A lone phenylalanine is the only aromatic residue in a mostly helical site on the bacterial Stage V sporulation protein S. Glycines and valines lie in the same patch, along with asparagines and charged side chains, and this patch is the target of the nanobody variants compared here.

The target sequence is: METLKVSSKSNPNKVAGAIVGSLNKNEKLEIQAIGAGAVNQASKALAVARRFLAEEGKDLYAVPGFIEVEIDGETRTGITFRVYLTKKKAE

The starting nanobody is: QLQLVESGGGLVQAGGSLRLSCTASGSTVLMGWFRQGPGKEREFVAYIVVESGPIYYADSVKGRFTISRDNAKNTLYLQMNSLKSEDTAVYYCAALSADDNYDTVWGKGTRVTVSS

Here is the predicted structure of the unmutated complex.
Amino acid sequence: METLKVSSKSNPNKVAGAIVGSLNKNEKLEIQAIGAGAVNQASKALAVARRFLAEEGKDLYAVPGFIEVEIDGETRTGITFRVYLTKKKAE
Amino acid sequence: QLQLVESGGGLVQAGGSLRLSCTASGSTVLMGWFRQGPGKEREFVAYIVVESGPIYYADSVKGRFTISRDNAKNTLYLQMNSLKSEDTAVYYCAALSADDNYDTVWGKGTRVTVSS
């Protein structure tokens, strides 16, 4: 499973490109986001990726979770998104 | 407003080659190619995350198509080699802008016809 680390400085459109590419290759992906700003950027990227995938009849869903990471000797709790590729339902 | 202008489509024999171009009127962070064959949904072909980012290809075109970008000209290329009849489609350039506009920008498309 591919892992993408997202920060508060990440460009959501750029991250969306990586999400689409990874899902089209592996059908699943994990995103890791530490802090509210990173979670915001990851969430925006997921929304943009859905628009991109819709143009090829696909969609995604994401399951949030927790992760603990060590930063500067301190343990911090972050958010993961386990992301899965799916087919867009016919209209 | 970001605009994309494609060129390079045409008629080509199977086994042949063709190069598509797409020039963007402004800064982009993601550019790529999609295609829509007769009676089919639009499908992903290839994209590049701008400024030395990753390149991704659909399985159906790996080894035959090469995406590249000339940053000075703000132009995206798709080199298509070993063309097959199933590559016949309208090819669309797509981009995400560098600003906070999250809408995908699409070109008008350029037609590629591969004859047997």

All structures and effects on binding are computed, and none has been measured. In the starting model, binder L30 and L96 lie against target F52 and V48, respectively, while the backbone of the binder's long third loop hydrogen-bonds to target N13. Salt bridges join binder R42 to target E55 and binder D103 to target R51. Numbering is sequential along each chain and follows no antibody scheme. Each variant mutates the best binder so far, called the incumbent.

The variant V49E/Y102E is expected to reduce affinity, so the starting design stays. Binder V49 originally touches target K14, and binder Y102 rests on target P12, K44 and V48. With the glutamates, the model finds no reliable placement, perhaps because charges substitute poorly for nonpolar packing.

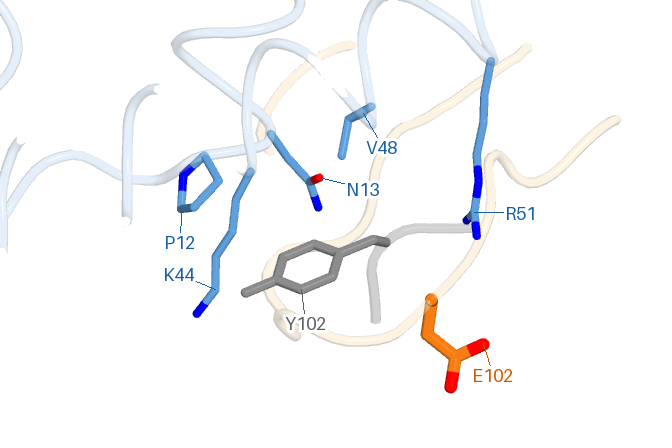
Y102E is laid onto the earlier pose near target P12, N13, K44, V48 and R51, with the old side chain gray, the new one orange and target residues blue. These views use one predicted model apiece and draw its polar contacts as dashes; the description keeps to bonds found in a majority of the models.

L30I/Y102P is predicted to boost binding greatly and becomes the incumbent. Isoleucine keeps leucine's contacts with target G17 and F52 and adds V20. Proline gives up tyrosine's packing and its backbone hydrogen bond to target R51, resting against that arginine instead. The pose shifts, and the backbone of binder D99 now bonds to target N13. Proline may stiffen the loop in a useful shape, although this variant cannot separate the two mutations.

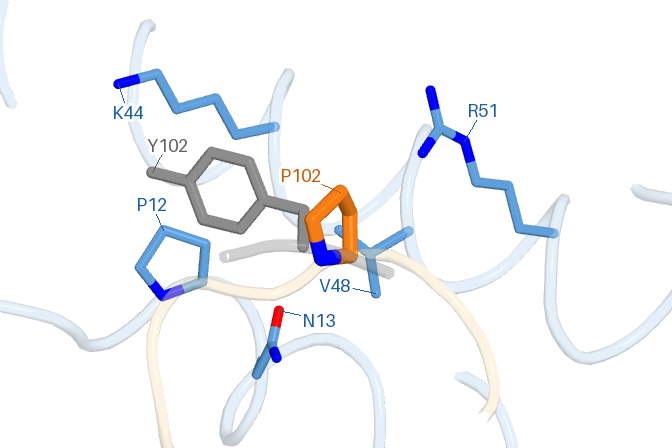
Y102P is shown with target P12, N13, K44, V48 and R51.

With V29W, predicted affinity is far lower. Valine fits against target N13 and K14, whereas the tryptophan variant cannot be positioned with confidence. The indole is probably too large for this space.

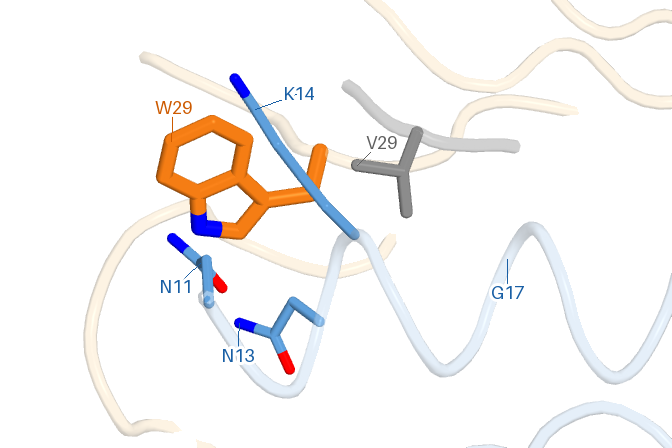
V29W is shown beside target N11, N13, K14 and G17.

P102L is strongly disfavored by the calculation. Leucine reaches target P12 and V48 and exchanges proline's packing on target R51 for a backbone hydrogen bond. Covering that nonpolar surface thus seems less valuable than what proline supplies, plausibly backbone restraint.

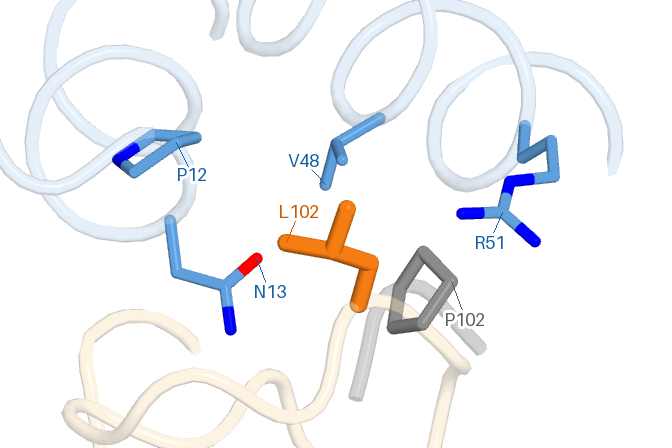
P102L appears with target P12, N13, V48 and R51.

P102Y/D103R is expected to reduce affinity sharply. Both original residues engage target R51, one by packing and one by a salt bridge, and the variant has no dependable pose. Facing arginines may repel, but the loss of proline could also be responsible.

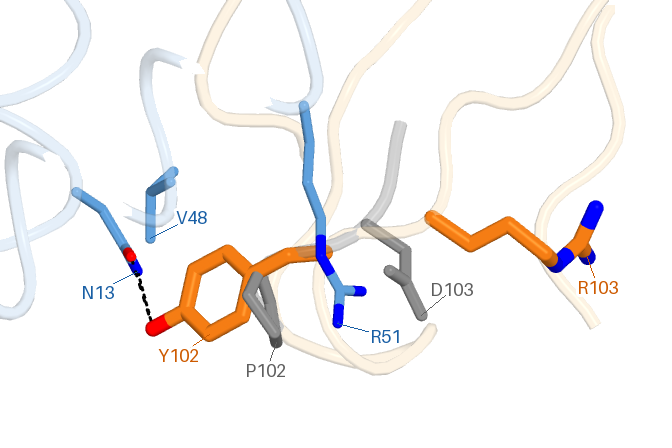
P102Y/D103R is drawn with target N13, V48 and R51.

For S97G/P102Y, predicted affinity is lower. Glycine preserves the backbone bond to target N13, and tyrosine recovers its starting contacts. However, binder I30 leaves target V20 and binder D99 loses its bond to target N13, suggesting that the earlier rearrangement is partly undone.

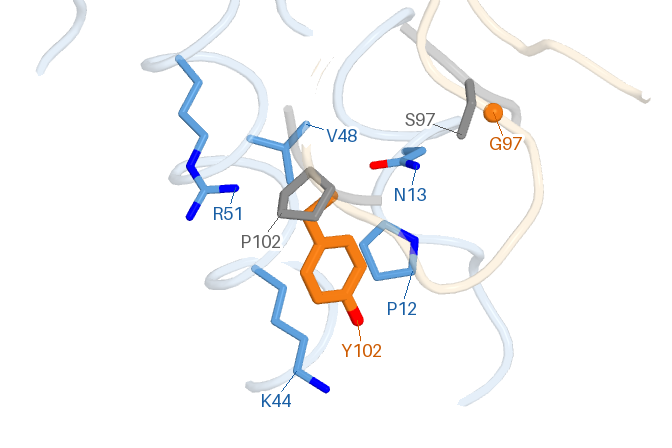
S97G/P102Y is shown with target P12, N13, K44, V48 and R51.

T28V/P102Y is predicted to diminish binding greatly. Binder T28 has no stable contact to lose, while proline packs against target R51. No trustworthy pose emerges to explain the result, though it fits the other losses seen when proline is replaced.

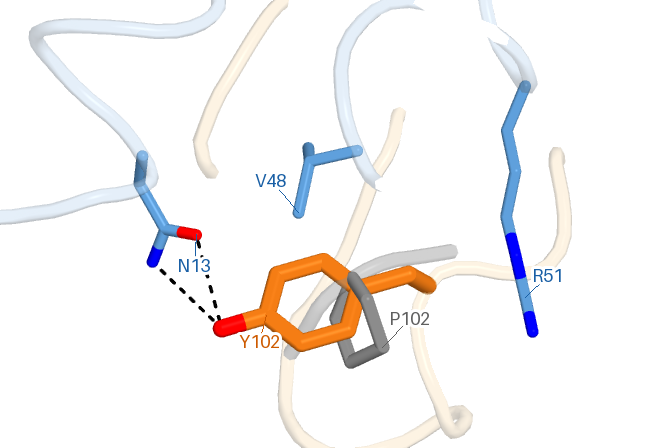
P102Y appears beside target N13, V48 and R51.

The calculation disfavors V29H/Y47T. Histidine retains valine's contacts with target N13 and K14. Binder Y47, however, spans target V20, F52 and E56 and hydrogen-bonds to N24 and E56, and threonine keeps only the F52 contact. The shorter reach is a likely cause, although histidine may contribute.

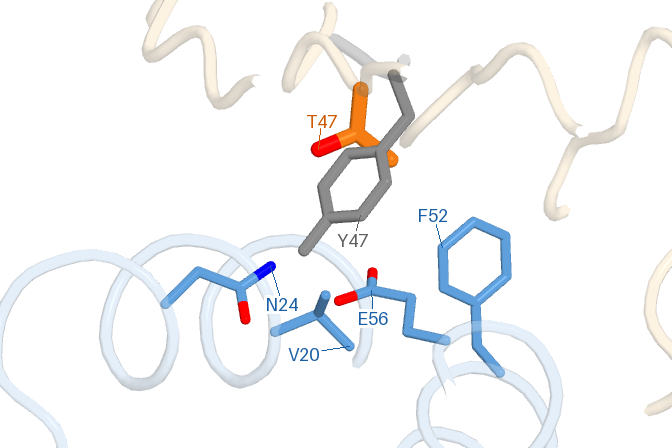
Y47T is shown with target V20, N24, F52 and E56.

V49L/S97G is expected to enhance affinity, and both mutations are carried forward. Valine only grazes target G17 and G21, and leucine extends this light contact to V20. Glycine maintains serine's backbone bond to target N13. These small changes do not clearly explain the gain, which could reflect fuller packing or an easier loop conformation.

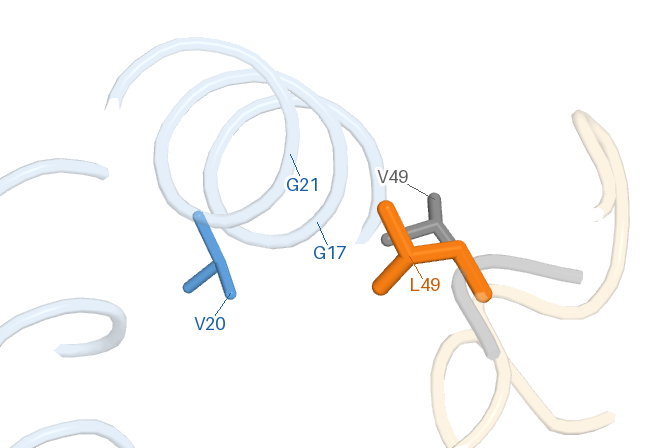
V49L is drawn near target G17, V20 and G21.

A98T is favored by the calculation and joins the incumbent. The backbone hydrogen bond to target N11 persists, and threonine adds packing against target K14. Its branched side chain probably meets the nonpolar stem of the lysine, which alanine is too short to reach.

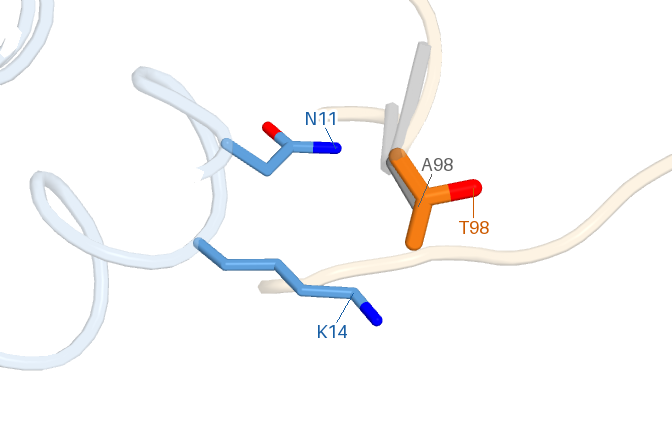
A98T is shown with target N11 and K14.

P54S leaves predicted affinity essentially unchanged and is not retained. Neither residue contacts the target steadily in this background, which may explain the tolerance.

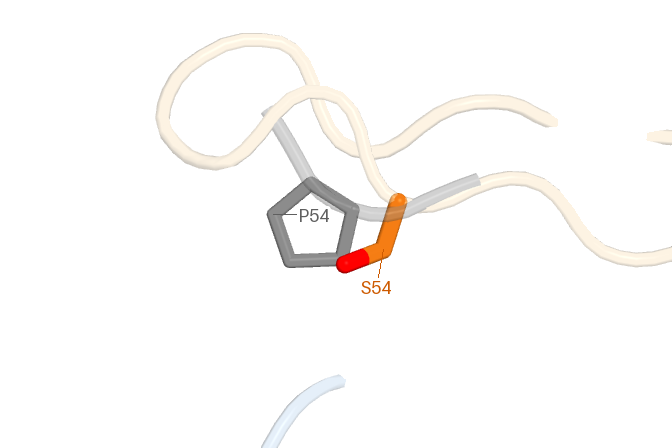
P54S is shown with no target residue close enough to draw.

Predicted affinity falls steeply with T98N/N101T. Asparagine at binder position 98 still hydrogen-bonds to target N11 but loses the packing on K14, while threonine at 101 keeps the backbone bond to target N13. The lost packing may matter, as may a role for binder N101 in shaping the loop.

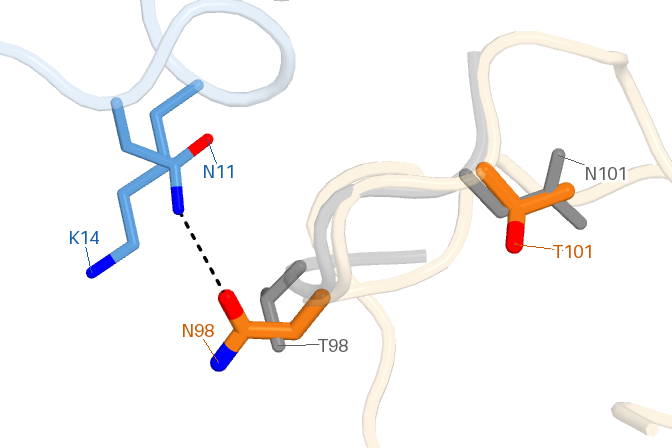
T98N/N101T appears with target N11 and K14.

Y56I/T98D is strongly disfavored by the calculation. Aspartate keeps contact with target N11 and K14 and even forms a salt bridge with the lysine. Meanwhile, binder position 56 moves from target N24 to E56, binder Y47 loses its bond to target N24, and binder P102 leaves target R51. The new ion pair apparently cannot offset these losses or the cost of stripping water from a carboxylate.

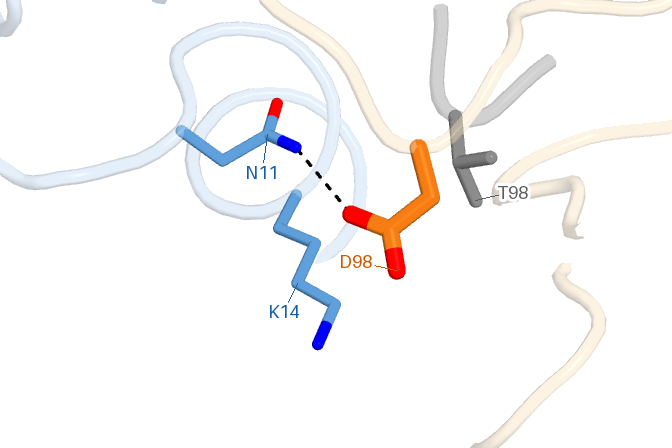
T98D is drawn beside target N11 and K14.

V29I/I30L is expected to reduce affinity substantially. Binder position 29 keeps its partners, but leucine at 30 holds only target F52, releasing G17 and V20, and binder T98 slips off target K14. Because both mutations conserve hydrophobicity, shape is the likely issue, though their shares are unknown.

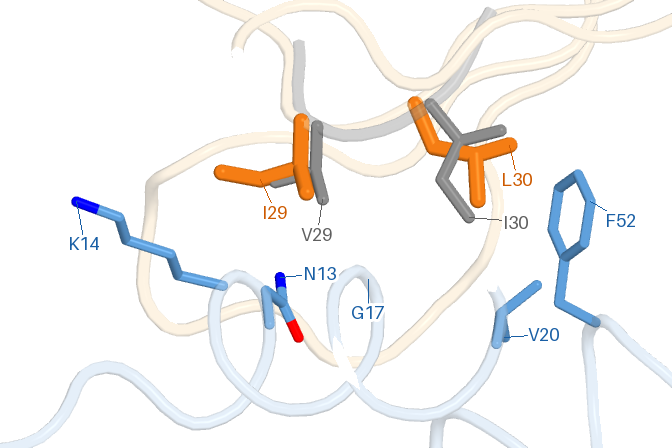
V29I/I30L is shown with target N13, K14, G17, V20 and F52.

With E51D/P102Y, predicted affinity is much lower. Shortening binder E51 removes a marginal contact with target K14, and tyrosine again trades proline's packing for contacts with target P12, K44 and V48 and a backbone bond to R51. The recurring pattern points to proline's removal without isolating it.

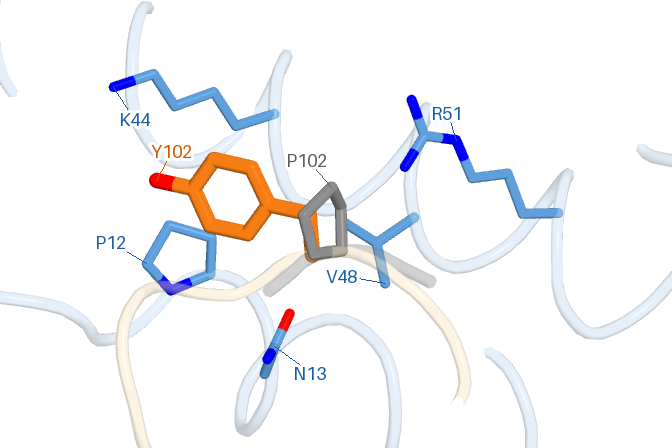
P102Y is drawn with target P12, N13, K44, V48 and R51.

N101D is predicted to diminish binding sharply. The backbone bond to target N13 survives, but packing is lost between binder Y47 and target F52, binder P102 and target R51, and binder W106 and target E55, while other contacts form. Since the side chains are similar in size, the added charge or missing amide donor may unsettle the loop and alter how the binder sits.

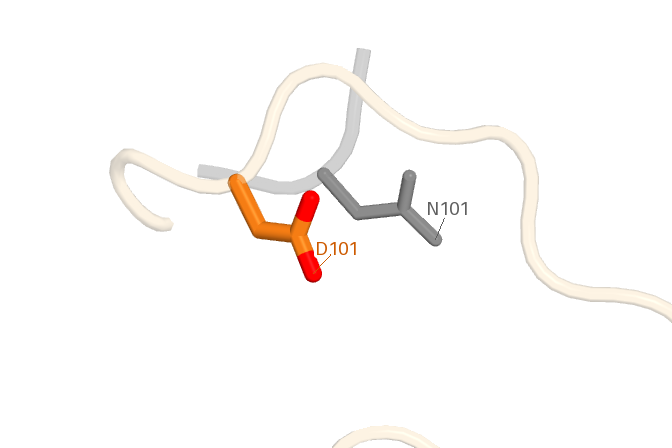
N101D is shown with no target residue near enough to draw.

The calculation strongly disfavors V29D. Valine's packing on target N13 and K14 gives way to a complex that cannot be modelled confidently. Despite the nearby lysine, this position seems to need a compact nonpolar group more than an opposite charge.

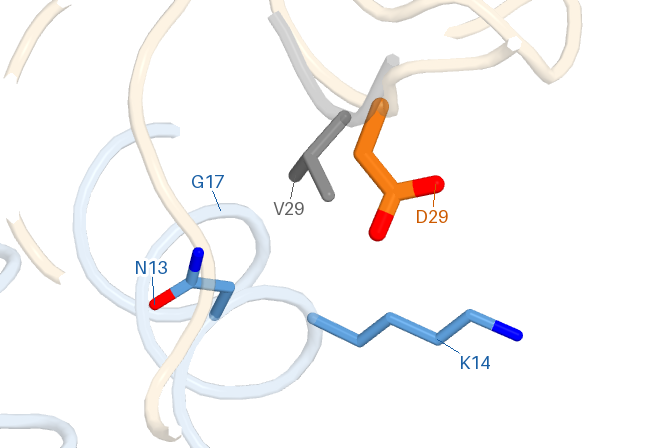
V29D is laid onto the earlier pose beside target N13, K14 and G17.

The best design overall carries L30I/V49L/S97G/A98T/Y102P. Its predicted affinity is far higher than that of the start, and its interface is modelled with confidence.

Its sequence is: QLQLVESGGGLVQAGGSLRLSCTASGSTVIMGWFRQGPGKEREFVAYILVESGPIYYADSVKGRFTISRDNAKNTLYLQMNSLKSEDTAVYYCAALGTDDNPDTVWGKGTRVTVSS

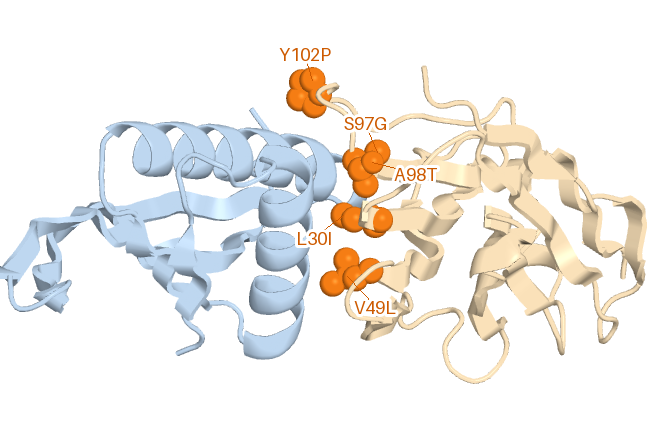
The final complex is shown with the target pale blue, the binder pale orange and side chains that differ from the start as orange spheres.

Against this target, the predictions favor closely fitted nonpolar side chains on the helices: binder V29 against target N13 and K14, binder I30 across target G17, V20 and F52, and binder L96 against target V48. Tyrosine at binder position 47 adds broad packing and hydrogen bonds to target N24 and E56. In the long loop, they favor backbone bonds to target N11 and N13, with threonine at binder position 98, neutral asparagine at 101 and proline at 102. Binder L49 and G97 are supported only as a pair, and binder R42 and D103 retain their salt bridges to target E55 and R51. The predictions argue against great bulk or negative charge at binder position 29, aspartate at 101 and exchanging proline 102 for a larger residue, even one that touches more of the target.